# Mutations in a minibinder against a Solanum NAC domain-containing protein

The target is a NAC domain-containing protein from Solanum.

Target sequence: MEKRFTPPSDCELAMRLVKFVTGKQNAGFIGLADVYDKVPCELIRENSMKTHYFFTELKKKKTREKEYSNRFNRVTKSGGIWIQQDTGKPILDEDEKLIIGYKRSLKFKHDDPSLNGKWMMKEYYLAESLLRQLKYKETKDFVISAIKKNPKSVIKGNTVSADAVEYKRFIDSVLQYETQEPGMENQENLG

Starting binder sequence: MSEEEREEKQIELIKLQEEFEWLIDMGRQEAGGSASLAELLKDPDFKKQFFALIKKAQKVFKELQ

Predicted complex (target, then binder):
């Protein structure tokens, strides 16, 4: 079997969340952070374009009229907010027979134009039917937050210019195959 | 090329950067630390996936020229 160095599937993320809420998950590539209490630049490596994953808790808004609020407080302390863009899309199990969770898309908004629209998130949460089967008795709403920079904001801003130069340098270095490390195998031109 | 087509190609390059970053991070995690790119390329599975991304990037760069 060939090793694959690819991002996790939606099903893999949902299953890791199952392990997390049942106390069986190690950290791995998924960090632990209070995502909805931080500005994304505190969470994401500067100049990184890849998705960063976090276990975190959604915080429900208080309501006196409904026991089961569908609204969450996603306001960050520095005046930003995560705005939901769509409804949850189902995630199926490995056999593609049962819905085990959902994913939804969010966009970061902020009054400061240098921060507004710069980050995107996917939230992964478990199906209520699955939580009942697991006998999940906590009232906490744990999710996986998958955060990355919005590519369109990278192109338009000063960050676009710096990131583009670094990305070009990265690709140029790879394409040149300069001998800098012991044991590096020589490569002919690509293509 | 239209301005809109150029923007789409630039977005594609950013997505490829994301895939490169993921590939390298996972390769380093597999190798147990801070392996150099040269060390990662010794793994034939990593090498195959790496050069597939390189070919995609080369195509996009040619289209932007």
């Amino acid at each position: 079997m060939e090793k694959r160095f690819t991002p996790p599937s939606d099903c893999e993320l949902a299953m890791r969340l199952v392990k997390f809420v049942t106390g069986k998950q190690n950290a791995g590539f998924i960090g632990l952070a209070d995502v909805y209490d931080k500005v994304p630049c505190e969470l994401i490596r500067e100049n990184s374009m890849k998705t960063h994953y976090f276990f975190t808790e959604l915080k429900k808004k208080k309501t006196r009229e409904k026991e089961y609020s569908n609204r969450f407080n996603r306001v960050t302390k520095s005046g930003g907010i995560w705005i939901q863009q769509d409804t949850g899309k189902p995630i199926l199990d490995e056999d593609e027979k049962l819905i085990i969770g959902y994913k939804r898309s969010l966009k970061f908004k902020h009054d400061d134009p240098s921060l507004n629209g710069k980050w995107m998130m996917k939230e992964y949460y478990l199906a209520e039917s699955l939580l009942r089967q697991l006998k999940y008795k906590e009232t906490k709403d744990f999710v996986i937050s998958a955060i990355k920079k919005n590519p369109k904001s990278v192109i338009k801003g000063n960050t676009v210019s710096a990131d583009a130069v670094e990305y070009k340098r990265f690709i140029d270095s790879v394409l040149q195959y300069e001998t800098q490390e012991p044991g590096m195998e020589n490569q002919e031109n690509l293509g | 090329m239209s301005e809109e087509e150029r923007e789409e190609k630039q977005i594609e390059l950013i997505k490829l950067q994301e895939e490169f970053e993921w590939l390298i991070d996972m390769g380093r995690q597999e190798a147990g630390g801070s392996a150099s790119l040269a060390e990662l390329l010794k793994d034939p599975d990593f090498k195959k996936q790496f050069f597939a991304l390189i070919k995609k990037a080369q195509k996009v760069f040619k289209e932007l020229q």

All structures and binding outcomes are predictions from modeled complexes, not measurements.

## Around the target's N-terminal loop

The candidate with methionine in place of binder Trp22 and alanine in place of Met26 is predicted to bind worse than the starting design, which remains the template. Trp22 normally hydrogen-bonds to the backbone of target Thr6 and lies against Thr6, Pro7, Pro8, Phe29 and Tyr53, while Met26 covers target Phe5. The candidate cannot be placed reliably, plausibly because smaller side chains leave these surfaces unfilled.

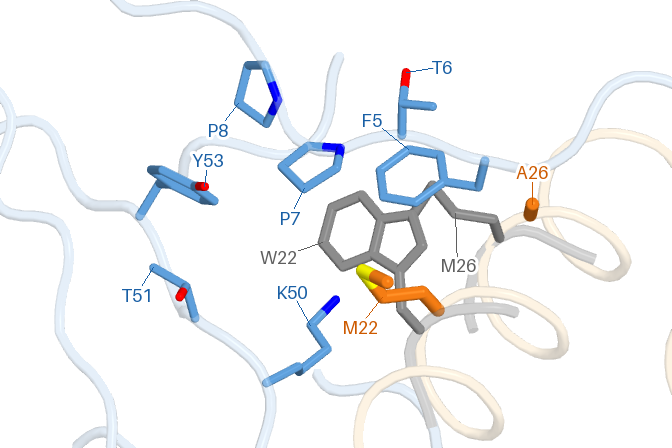
Methionine in place of Trp22 and alanine in place of Met26 near target Phe5, Pro7 and Tyr53, with old side chains gray, new ones orange and target residues blue. The close-ups each come from a single predicted structure, whose polar contacts are dashed; the discussion ignores those that don't recur across predictions.

Next come tyrosine in place of Met26 and tyrosine in place of Phe51: predicted binding worsens, and the template stands. Phe51 has no consistent target contact here, and the candidate's position is uncertain. A rigid ring may fit against target Phe5 less easily than flexible methionine, although neither mutation is tested alone.

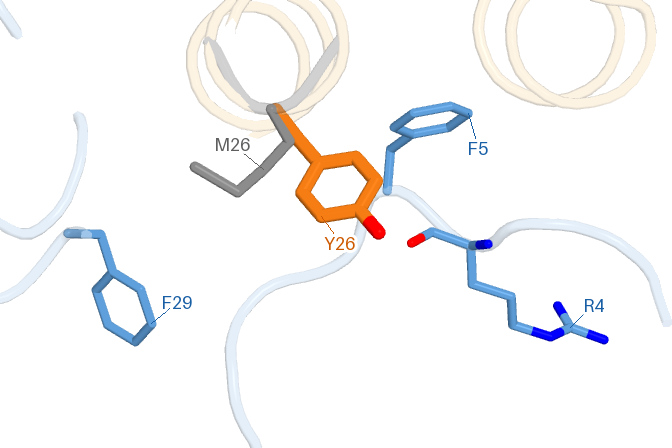
Tyrosine in place of Met26, overlaid on the template's pose, near target Arg4, Phe5 and Phe29.

## Helix 2 and the flanking helices

Bearing methionine in place of Leu41, the binder is predicted to bind with about the same strength, so the mutation is not kept. Neither side chain at this helix 2 position reliably reaches the target. Nearby binder Leu37 gains packing and a backbone hydrogen bond with target Glu178, without evident benefit.

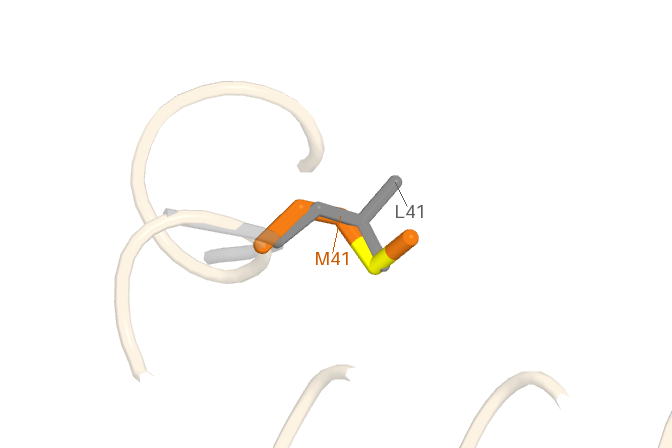
Methionine in place of Leu41, with the old binder overlaid on the new pose and no target residue close enough to draw.

With arginine in place of Gln29 and methionine in place of Phe50, the binder is predicted to bind more tightly, and this candidate becomes the template. Gln29 in helix 1 has no regular partner, whereas the longer arginine hydrogen-bonds to the backbone of target Gly28 and rests on target Phe29. In helix 3, position 50 shifts from target Val174 to Phe170, and binder Leu37 now meets Val174. Salt bridges to target Lys3 and Arg45 disappear as binder Glu30 pairs with Arg4. Either mutation, or both, could account for the gain.

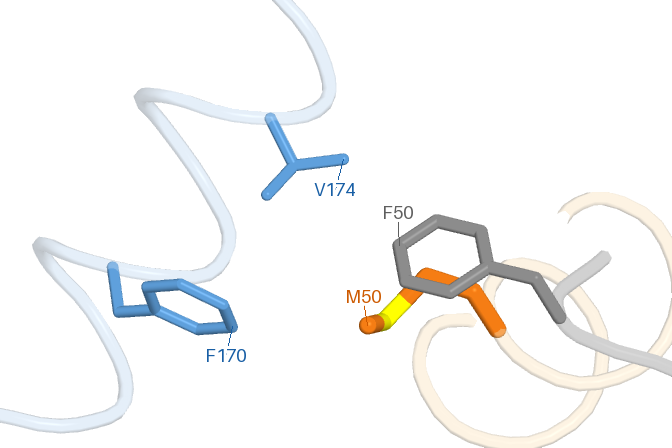
Methionine in place of Phe50 beside target Phe170 and Val174.

## The target's Ser48 loop

The predicted effect of methionine in place of Glu21 is strongly negative, and the mutation is discarded. In the template, this helix 1 glutamate hydrogen-bonds to target Ser48 and the backbone of Met49 and Lys50. Methionine is similar in length but lacks the carboxylate that accepts such bonds, which probably explains why the model finds no dependable binding position.

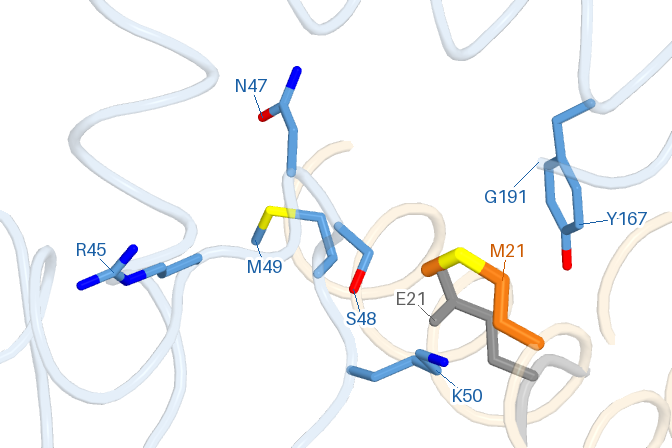
Methionine in place of Glu21 beside target Ser48, Met49 and Lys50.

## The target's C-terminal region

The candidate with phenylalanine in place of Gln10 and glutamate in place of Phe51 shows no clear gain or loss in predicted binding and is set aside. Phe10 keeps the contact with target Ile155 and exchanges Val160 for Ala164. Glu51 gives up the packing that Phe51 makes in this template on target Val174, Leu175 and Glu178. New contacts from binder Ala57 to target Ile171 and from Gln58 to Leu175 may compensate.

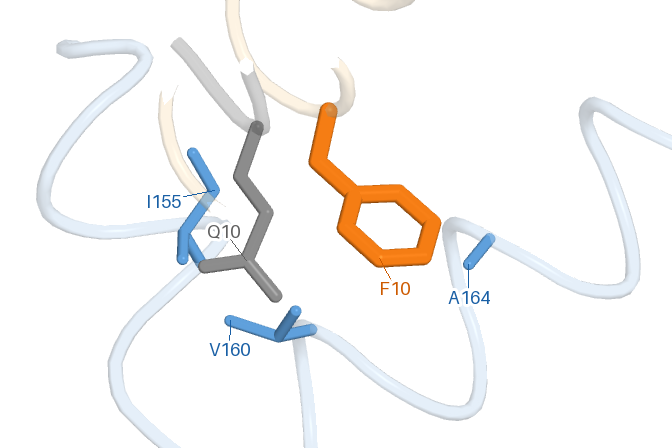
Phenylalanine in place of Gln10 near target Ile155, Val160 and Ala164.

## Polar contacts with the target's loops

For serine in place of Asp43 together with serine in place of Asp45, predicted binding weakens, so the aspartates stay. They sit in the loop before helix 3 and at that helix's start, and each forms a salt bridge with target Arg4. The short, neutral serines only graze the target, and binder Trp22 loses a hydrogen bond to the backbone of target Phe5. Negative charge here appears to help hold the target's N-terminal loop.

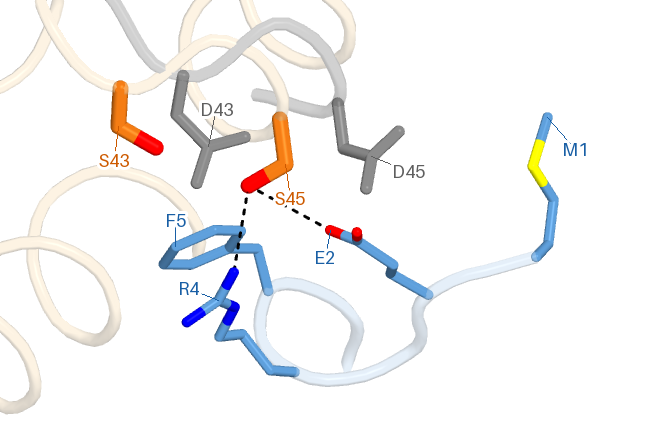
Serine in place of both Asp43 and Asp45 near target Glu2, Arg4 and Phe5.

Carrying aspartate in place of Glu21, the binder is expected to bind with essentially unchanged strength, and the template keeps glutamate. The shorter side chain loses some packing and the bond to the backbone of target Lys50, but still hydrogen-bonds to Ser48 and the Met49 backbone. The contrast with methionine suggests that the carboxylate matters more than length.

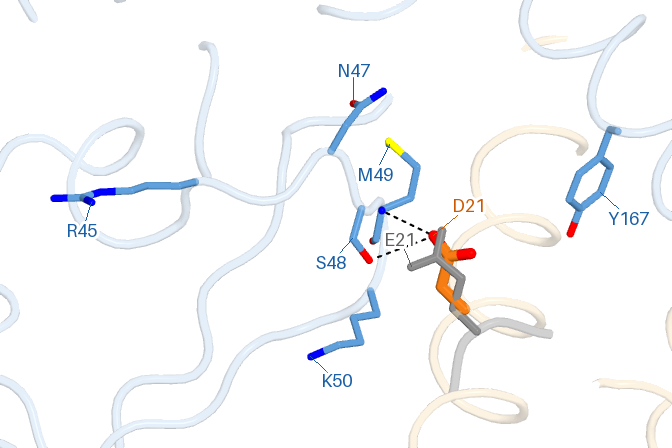
Aspartate in place of Glu21 beside target Ser48, Met49 and Lys50.

## Helices 1 and 3

With leucine in place of Ile11 and serine in place of Ala57, predicted binding is tighter, and both mutations enter the template. Leu11 retains the contact with target Ile155 and also reaches Pro151. Ala57 only brushes target Ile171, whereas Ser57 sits against Tyr167 and hydrogen-bonds to it. Binder Arg6 also gains contact with target Asn158. Broader nonpolar packing and a new polar partner for the tyrosine are both plausible contributors.

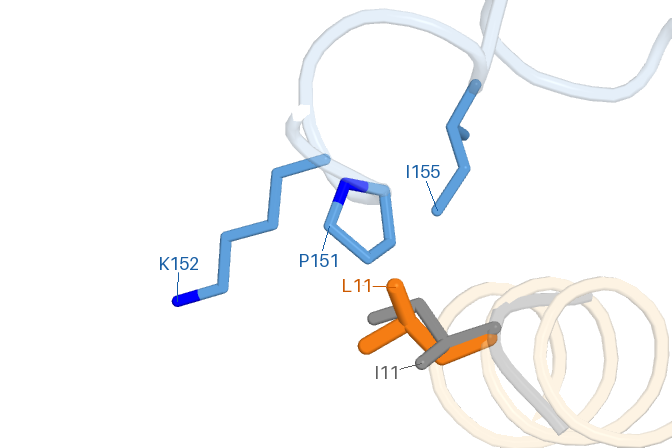
Leucine in place of Ile11 near target Pro151, Lys152 and Ile155.

## The middle of helix 1

The modeled effect of valine in place of Glu21 and valine in place of Trp22 is sharply negative, and neither is retained. No reliable complex emerges. Valine can reproduce neither the glutamate's hydrogen bonds to the target's Ser48 loop nor the tryptophan's broad coverage of target Pro7, Pro8, Phe29 and Tyr53. Its β-branched side chain is also less suited to a helix.

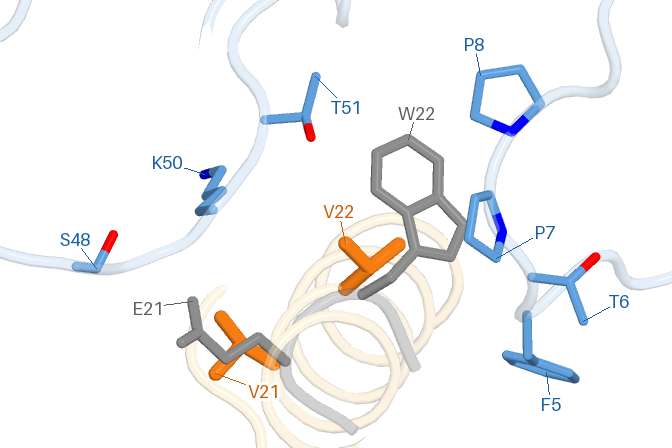
Valine in place of both Glu21 and Trp22 near target Pro7, Pro8, Ser48 and Lys50.

The candidate with alanine in place of Glu18 is predicted to bind better and becomes the template. Alanine forfeits a salt bridge to target Lys148 but still lies against Met49 and Lys50, and binder Ile14 gains packing on Met49. A small, helix-favoring residue may let the helix settle against this loop, outweighing the lost charge pair.

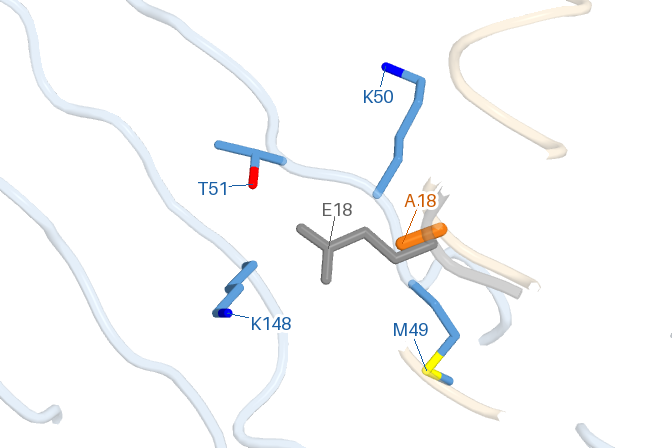
Alanine in place of Glu18 near target Met49, Lys50 and Lys148.

When histidine in place of Gln17 is combined with leucine in place of Phe51, predicted binding holds, and the template is unchanged. His17 preserves the packing on target Met49 and Tyr167 and adds a hydrogen bond to Asp163. Leu51 keeps target Glu178 but loses Leu175. Elsewhere, binder Leu16 gains contact with target Tyr167 while Ile24 leaves Phe170, so gains and losses may cancel.

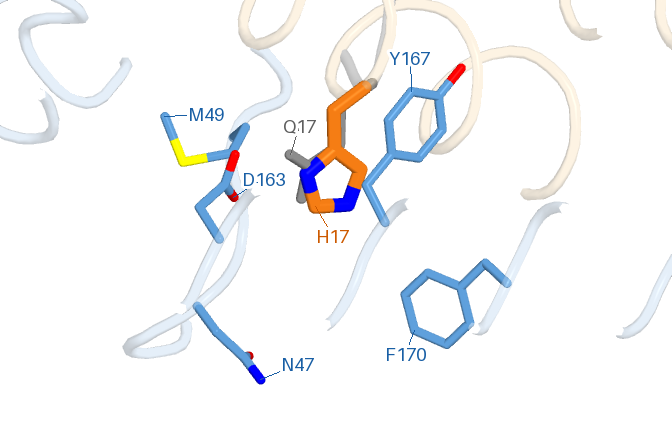
Histidine in place of Gln17 near target Met49, Asp163 and Tyr167.

Bearing glutamate in place of Ala18 and arginine in place of Trp22, the binder is predicted to bind far less strongly, and the candidate is dropped. Its placement on the target is unresolved. Earlier templates form well-defined complexes with Glu18, so arginine is the likelier main cause. A flexible, charged chain is a poor substitute for an indole ring among the target's prolines and aromatic residues.

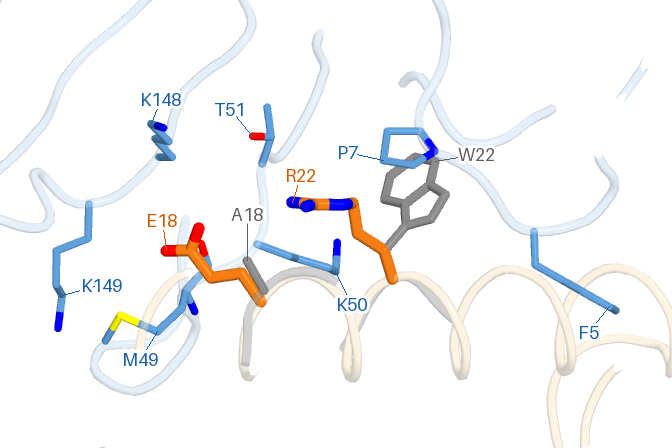
Arginine in place of Trp22 and glutamate in place of Ala18, overlaid on the template's pose, near target Phe5, Pro7, Lys50 and Lys148.

## Helix 3 and the Tyr167 surface

With arginine in place of Lys55, the binder is expected to bind about as before, and lysine stays. The exchange preserves the positive charge at a helix 3 position where neither residue consistently touches the target. Binder Ala38 loses contact with target Tyr177 at no apparent cost.

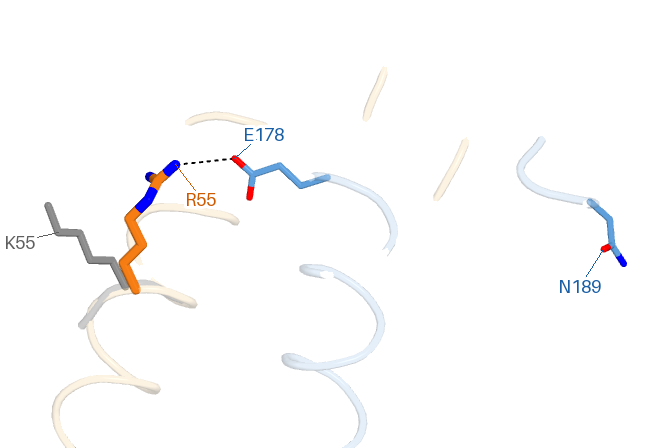
Arginine in place of Lys55, shown with target Glu178 and Asn189.

The predicted effect of histidine in place of Gln17 with lysine in place of Gln58 is about neutral, so neither is carried forward. His17 again hydrogen-bonds to target Asp163, and Lys58 lies against Leu175, which glutamine only skims. Meanwhile, binder Arg6 loses target Asn158 and Phe61 loses Ala164. In neither pairing does the histidine's added bond bring a net gain.

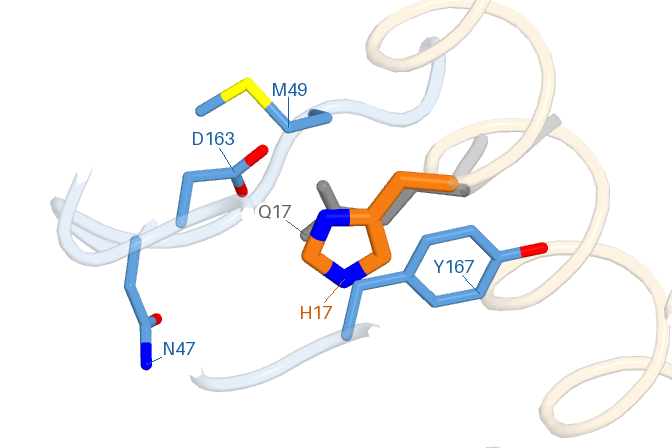
Histidine in place of Gln17 near target Asn47, Met49, Asp163 and Tyr167.

The candidate with alanine in place of Gln17 and glutamate in place of Ala18 is predicted to bind worse and is not adopted. Ala17 loses target Met49 and scarcely reaches Tyr167. Glu18 restores the salt bridge to target Lys148, but binder Ile14 and Glu21 no longer pack on Met49. Poorer enclosure of this methionine is a plausible cause, and both mutations may contribute.

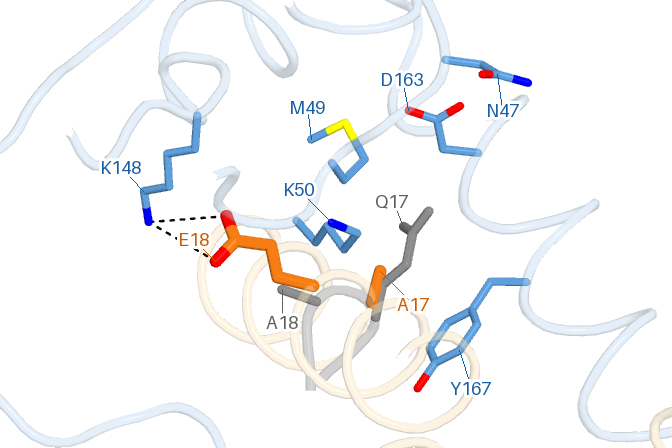
Glutamate in place of Ala18 and alanine in place of Gln17 near target Met49, Lys148 and Tyr167.

## The resulting interface

The best design carries Leu11, Ala18, Arg29, Met50 and Ser57. It is predicted to bind far better than the starting design, and its interface is modeled with confidence.

Final binder sequence: MSEEEREEKQLELIKLQAEFEWLIDMGRREAGGSASLAELLKDPDFKKQMFALIKKSQKVFKELQ

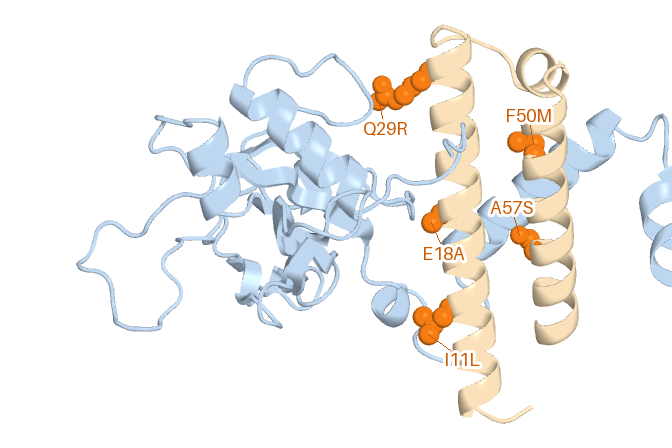
The whole final complex, with the target pale blue, the binder pale orange and side chains that differ from the start as orange spheres.

The predictions favor an interface centered on binder helix 1. Position 21 needs a carboxylate, from glutamate or aspartate, for the target's Ser48 loop. Position 22 is best left as tryptophan against target Pro7, Pro8, Phe29 and Tyr53, with methionine at 26 over Phe5, although both are varied only in paired mutations. Around target Met49, the preferred arrangement is a small alanine at 18, a nonpolar Ile14, and glutamine or histidine at 17.

At the edges, the models favor acidic residues at binder positions 43 and 45 for target Arg4. Arg29 against target Gly28 and Phe29, Leu11 against Pro151 and Ile155, and Ser57 against Tyr167 all belong to favorable pairs of mutations. So does Met50, which has no steady target contact in the final model. Binder Phe20, Ile54 and Phe61 supply nonpolar cover for the target helix bearing Tyr167, while positions 41, 51 and 55 appear more tolerant.

The predictions argue against nonpolar residues at 21, smaller or charged residues at 22, removing both aspartates near target Arg4, and giving up packing on target Met49 for a salt bridge to Lys148.